The target is the phage gp6-like head-tail connector protein.

Target sequence: MEETKQFHPLLAVFKERMKIFHDAEDGNLSRMLTSSEKAILDLTGAFDLSDSRTEELVLERARYLYNDQVEFFFTNFQGELLELSLQNHPIGGKEC

Starting nanobody, numbered sequentially along the chain: QVQLQESGGGLVQAGGSLRLSCAASGNIFGIFAAGWYRQAPGKEREFVAGIFIGGPGFYADSVKGRFTISRDNAKNTVYLQMNSLKPEDTAVYYCAVVVPLDPSGTRRSVYWGQGTQVTVSS

Backbone model:
């Protein structure tokens, strides 16, 4: 028996933004969000999506990925990614 | 323990050039990302230029075409070449670096320089 999989927590928000009103792609959309979360956490050093700026970057990367434009995401968001990278200090940071 | 040493600031006439350096030393595994920021008196700190490992530099609109960020991987040093300087570029310039604390890059930390004054006179 395959284990029931939960969809990414941002799936509903993402579908609303993309104006997707059906469930036929939910698995694929959830994978895009999961891939995008990993990419953003890796780039920024964040531990989770509690910061709304990190969450927004995940949604934006997923949108680029959905539209087959992900190769442009980094160039368009370099500044925001750097700013978050500089503010996340999980170990030696200024704000504990 | 990581140390940053900034250098290259000073007084220069409008139209002139300066090259800022930001050298990281200590127990680090390279520089993952770096940026230059500036703060003029009474203003908030603003982004100037940034660079991620392997990527090209990116810039604030106010300096694009005049400033160039670069890095020397062997020296763990980041540079800001500032050409065609204007009085409005007068500020304290800070470098910031994101450094991995282990070879995997899972652990990382951020270090800020203490700032170097750049003054552009007319």

All structures and outcomes here are computed, so each verdict reflects a model's prediction and not a laboratory measurement.

## Round 1

The binder takes tyrosine in place of Phe32, a CDR1 residue resting against the target's Leu43. The substitution is predicted to be harmless but no improvement, and is not kept. Tyr32 only grazes the target's Asp42 and Leu43, so its hydroxyl seems to add little.

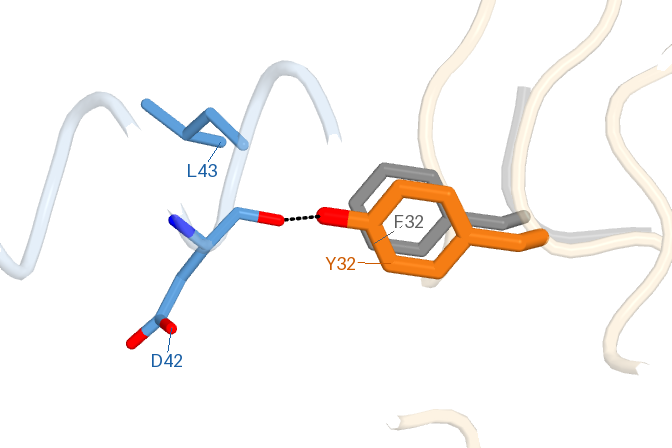
Tyrosine in place of Phe32 near Asp42 and Leu43, with the old side chain gray, the new one orange and target residues blue. Each close-up shows one of several predicted models, with close polar atoms joined by dashes; the text follows the consensus of the predictions, so the two can differ.

## Round 2

The binder gets valine in place of Ala34 (CDR1), leucine in place of Phe58 (CDR2) and asparagine in place of Arg107 (CDR3). On the target, Ala34 grazes Leu82, Phe58 covers Gln78, Gly79 and Leu82, and Arg107 touches Ile91. Computed binding goes down sharply. No reliable pose emerges, and any of the three could be responsible.

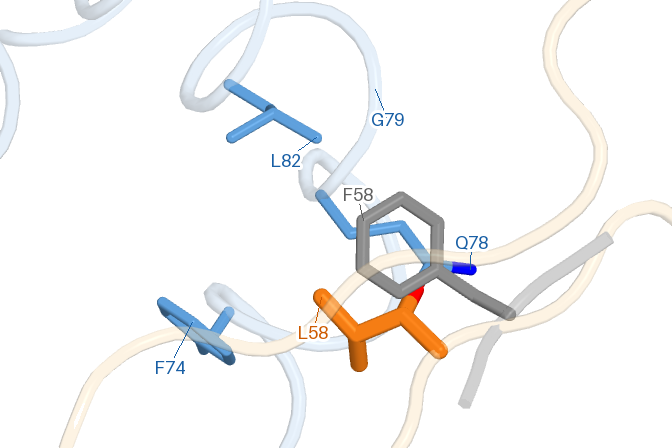
Leucine in place of Phe58, with the target's Phe74, Gln78, Gly79 and Leu82.

## Round 3

Glutamate goes in place of Phe58, and threonine in place of Ser109, a CDR3 residue that brushes the target's Gly92. By the model, this variant is far less likely to bind, and its placement is uncertain. A charge may suit the largely nonpolar patch under Phe58 poorly, though neither substitution is isolated.

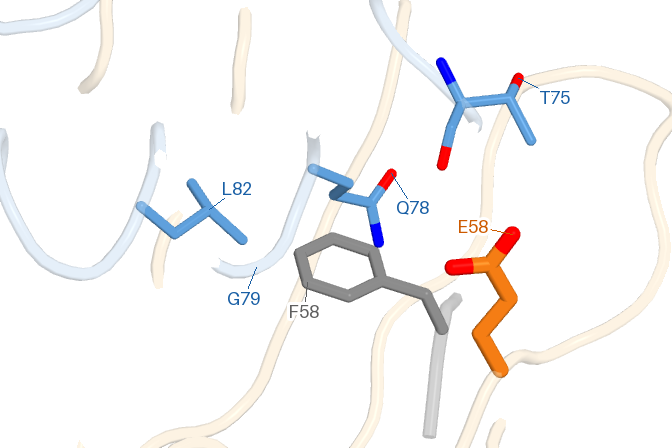
Glutamate in place of Phe58, with the target's Thr75, Gln78, Gly79 and Leu82.

## Round 4

This round tries threonine in place of Phe58 and isoleucine in place of Phe52, a CDR2 residue nestled among the target's Leu43, Phe74, Leu81 and Leu82. The pair is computed to be strongly unfavorable. The model finds no dependable pose, perhaps because two smaller, branched side chains cannot cover what the rings did.

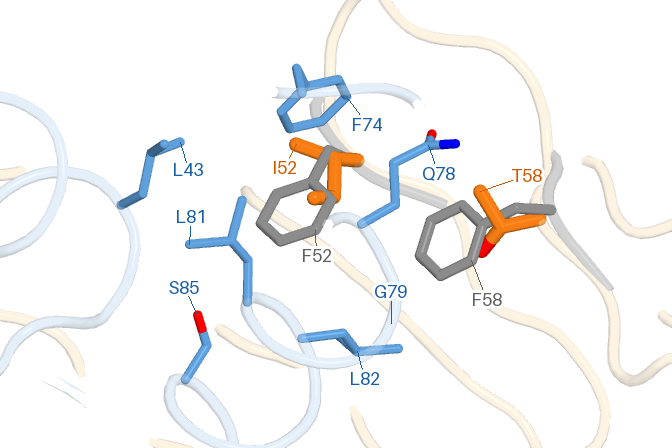
Isoleucine in place of Phe52 and threonine in place of Phe58, overlaid on the earlier pose near the target's Phe74, Gln78, Leu81 and Leu82.

## Round 5

The only substitution is serine in place of Phe58, the ring over the target's Gln78, Gly79 and Leu82. It is predicted to be very harmful, and leaves no trustworthy pose. Glycine has no side chain, so Gly79 probably offers a flat spot on the helix that a ring covers and serine cannot.

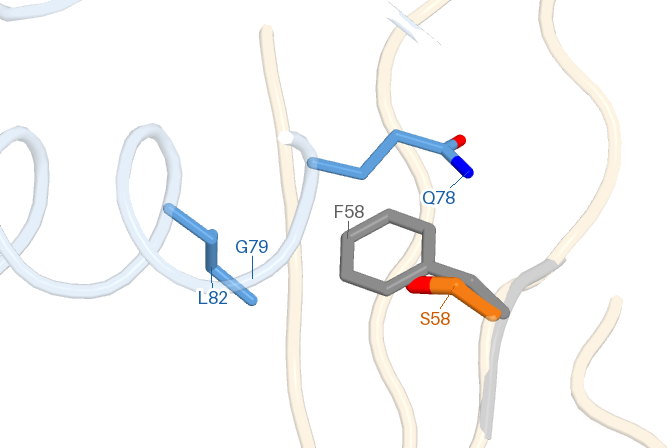
Serine in place of Phe58, overlaid on the earlier pose beside the target's Gln78, Gly79 and Leu82.

## Round 6

In CDR3, tyrosine goes in place of Arg108, which hydrogen-bonds to the backbone of the target's Asp42 and lies against Gly45. Computed binding drops steeply, and the binder has no settled position. Arginine's flexible reach and hydrogen-bond donors likely suit that backbone better than a stiff ring does.

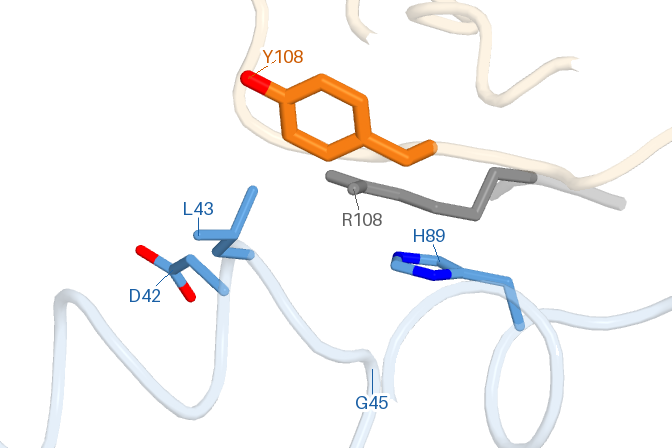
Tyrosine in place of Arg108, with the target's Asp42, Leu43, Gly45 and His89.

## Round 7

The binder receives lysine in place of Ala34, at the edge of the target's Leu82, and tryptophan in place of Arg107, which touches the target's Ile91. The combination is computed to be highly unfavorable. With no reliable pose, the cause is unclear, although both variants that enlarge Ala34 have fared badly.

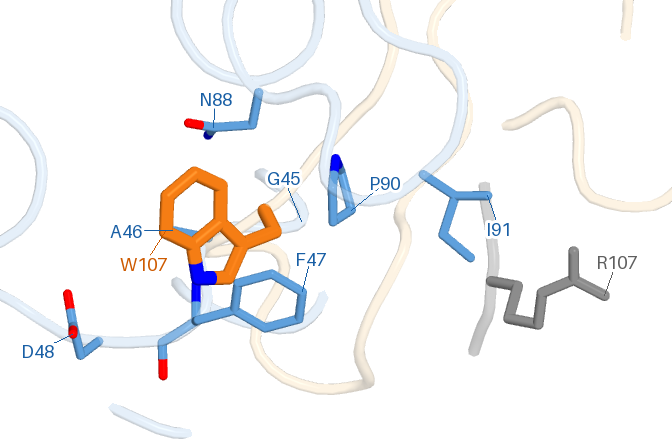
Tryptophan in place of Arg107, overlaid on the earlier pose near the target's Asn88, Pro90 and Ile91.

## Round 8

Serine goes in place of Val110, a CDR3 residue leaning on the target's Leu86. The substitution is predicted to be helpful, and this becomes the best design so far. Ser110 still touches Leu86, hydrogen-bonds to its backbone and also meets the target's His89. Backbone groups near a helix end often lack partners, which may explain why a small hydroxyl suits this spot.

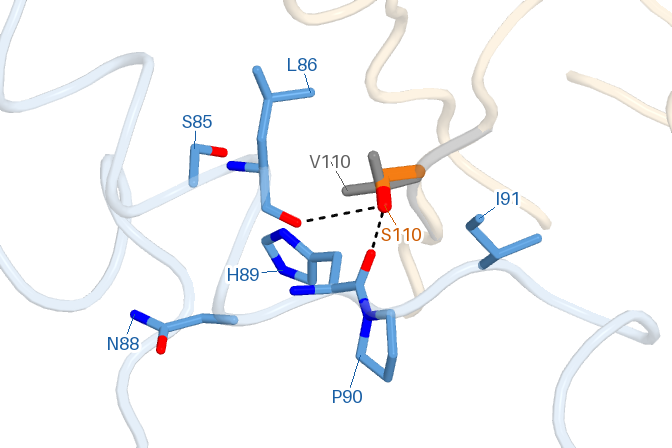
Serine in place of Val110, with the target's Ser85, Leu86 and His89.

## Round 9

The Ser110 design gets tyrosine in place of Phe29, tryptophan in place of Phe52 and arginine in place of Gly55. Of these, only Phe52 has steady contacts, with the target's Leu43, Phe74, Leu81 and Leu82. Computed binding goes up, and all three are carried forward.

Trp52 keeps those contacts and hydrogen-bonds to the target's Gln78 backbone, while Arg55 reaches Phe74 and Tyr29 makes no lasting contact. At the target's Leu43, Arg108 gains a backbone hydrogen bond and Phe32 loosens. Tryptophan's broad ring and NH donor plausibly help, but the credit cannot be divided.

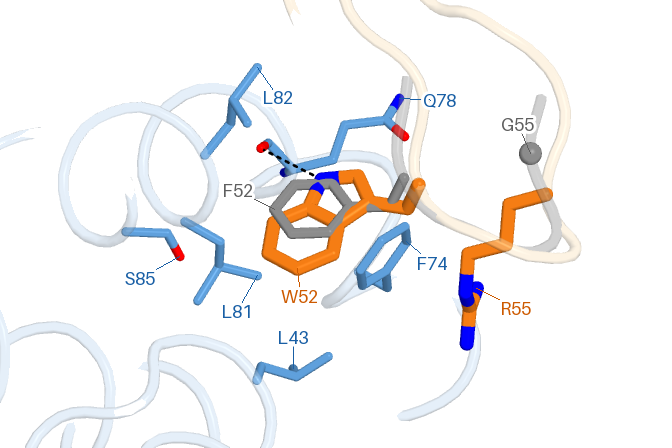
Tryptophan in place of Phe52 and arginine in place of Gly55, with the target's Leu43, Phe74, Gln78, Leu81 and Leu82.

## Round 10

Glycine goes in place of Ala33, which grazes the target's Leu82, and tyrosine in place of Phe58, which covers Gln78, Gly79 and Leu82. This variant is less likely to bind, by the model, than the best design so far. Tyr58 hydrogen-bonds to the target's Gln78 backbone but loses Leu82, while Arg55 bonds to Thr75 and Phe32 regains Leu43. The lost Leu82 packing may outweigh these gains, or glycine may loosen CDR1.

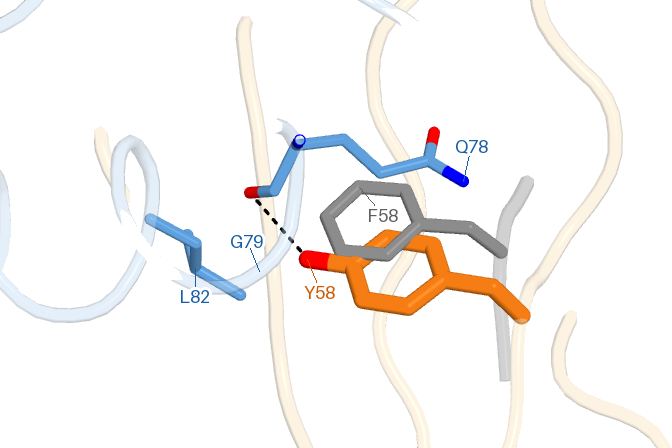
Tyrosine in place of Phe58, with the target's Gln78, Gly79 and Leu82.

## Round 11

The binder takes phenylalanine in place of Val97, a CDR3 residue just within reach of the target's Leu86. Computed binding is essentially unchanged, so valine stays. Phe97 makes the same faint contact, suggesting that its bulk points away from the interface.

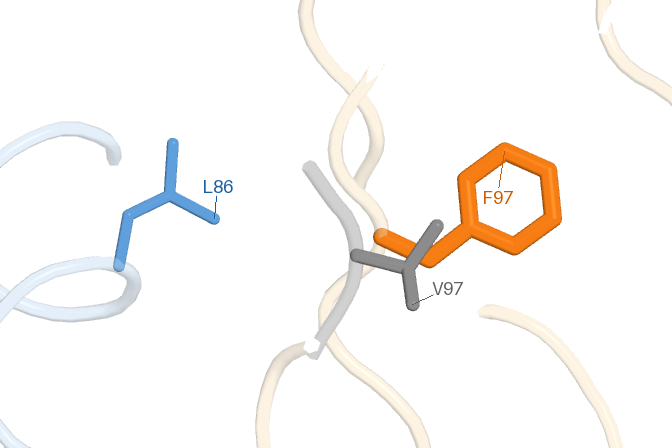
Phenylalanine in place of Val97, with the target's Leu86.

## Round 12

Phenylalanine goes in place of both Gly50 (CDR2), which skims the target's Leu82, and Ala96 (CDR3), which sits against the target's Leu86. The pair is predicted to be severely harmful, with no credible pose. Either ring may crowd the space that these leucines occupy.

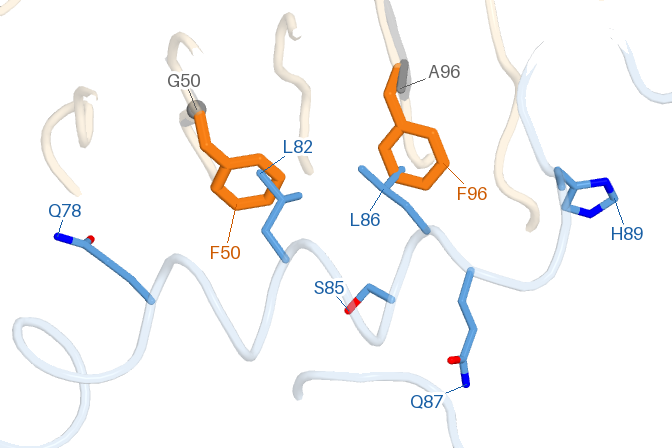
Phenylalanine in place of Gly50 and Ala96, overlaid on the earlier pose near the target's Leu82 and Leu86.

## Round 13

This round combines leucine in place of Arg55, methionine in place of Ala96 and tyrosine in place of Arg108. The old residues meet the target at Phe74, at Leu86, and at the Asp42 and Leu43 backbone, respectively. Computed binding falls a long way, and no pose is reliable. Tyr108 alone was very damaging in round 6, so it could account for this.

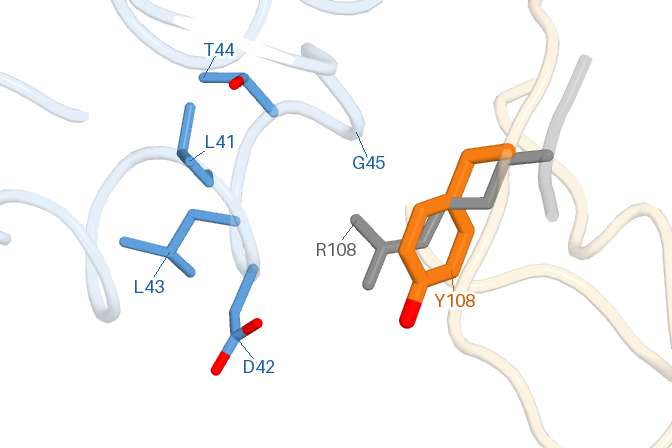
Tyrosine in place of Arg108, overlaid on the earlier pose near the target's Asp42, Leu43 and Gly45.

## Round 14

The binder gets tyrosine in place of Phe32, now barely reaching the target's Leu43, and alanine in place of Ser109, now hydrogen-bonded to the target's His89. The pair is computed to be favorable, and both join the best design so far.

Tyr32 brushes the target's Asp42, Leu43 and Ser85, and Ala109 brushes His89 and Pro90. The binder's Val98 and Arg108 now press on His89 and Tyr111 on Gly92, though Arg108 loses its Leu43 bond. CDR3 may be settling more closely against the target's loop. Tyr32 was neutral in round 1, which points toward Ala109, but that was a different background.

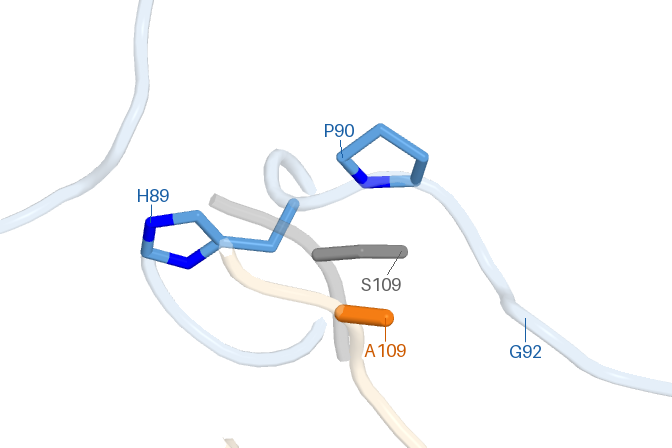
Alanine in place of Ser109, with the target's His89, Pro90 and Gly92.

## Round 15

Methionine goes in place of Phe58, threonine in place of Val97 and proline in place of Tyr111. On the target, Phe58 covers Gln78, Gly79 and Leu82, Val97 grazes Leu86, and Tyr111 lies on Gly92 and Gly93. By the model, the variant is much less likely to bind.

Met58 retains only Gln78, Thr97 still grazes Leu86, and Pro111 shifts to Ile91. Trp52 and Arg108 lose their hydrogen bonds, although Arg107 takes over the one to the target's Asp42. Losing either ring could disturb the fit, as could proline's rigid backbone.

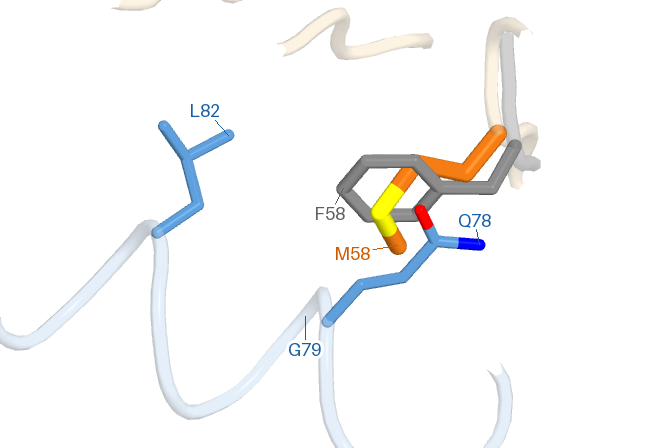
Methionine in place of Phe58, with the target's Gln78, Gly79 and Leu82.

## Round 16

The sole substitution is leucine in place of Phe58, which spans the target's Gln78, Gly79 and Leu82. It is predicted to be very harmful. Leu58 touches only Gln78, and the binder's Phe47 picking up Leu82 does not compensate. Hydrophobicity alone seems insufficient without the ring's broad, flat face.

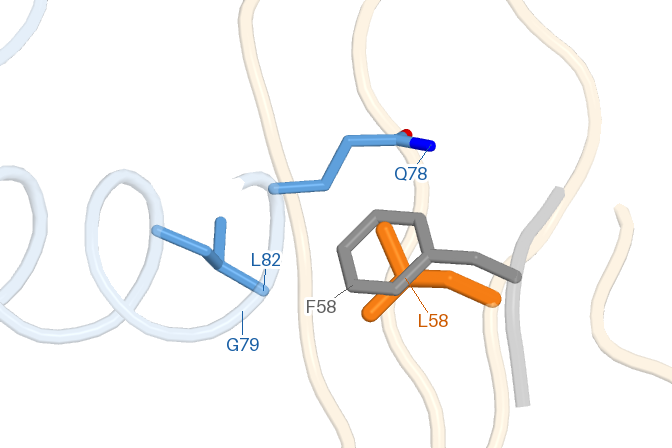
Leucine in place of Phe58, with the target's Gln78, Gly79 and Leu82.

## What the predictions favor

The best design overall comes from round 14 and carries Tyr29, Tyr32, Trp52, Arg55, Ala109 and Ser110. It is far more likely to bind than the starting nanobody, by the model, though its predicted interface is only moderately confident.

Final sequence: QVQLQESGGGLVQAGGSLRLSCAASGNIYGIYAAGWYRQAPGKEREFVAGIWIGRPGFYADSVKGRFTISRDNAKNTVYLQMNSLKPEDTAVYYCAVVVPLDPSGTRRASYWGQGTQVTVSS

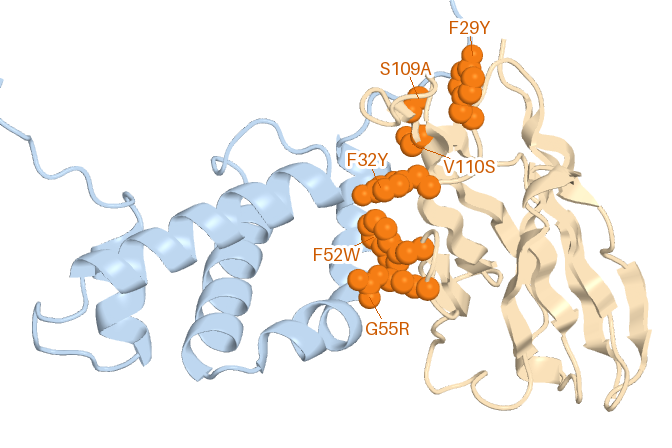
The final complex, with the target pale blue, the binder pale orange and side chains that differ from the start as orange spheres.

The predictions favor aromatic cover for the target's helical face: the binder's Trp52 against Phe74, Leu81 and Leu82, and Phe58 across Gln78, Gly79 and Leu82. The target's Leu86 is enclosed by the binder's Tyr37, Ala96, Val98 and Trp112.

Around this core, they favor polar side chains that reach the target's backbone, with Arg108 bonding to Asp42 and the small Ser110 to Leu86 and His89. The binder's Tyr111 covers the target's Gly92 and Gly93, and its framework Arg45 forms a salt bridge with Glu83, though that pairing is never varied.

The clearest things to avoid are replacing Phe58, since every variant that does so fares worse, and putting tyrosine at 108. Added bulk at binder positions 34, 50 and 96 also looks risky, but appears only alongside other substitutions.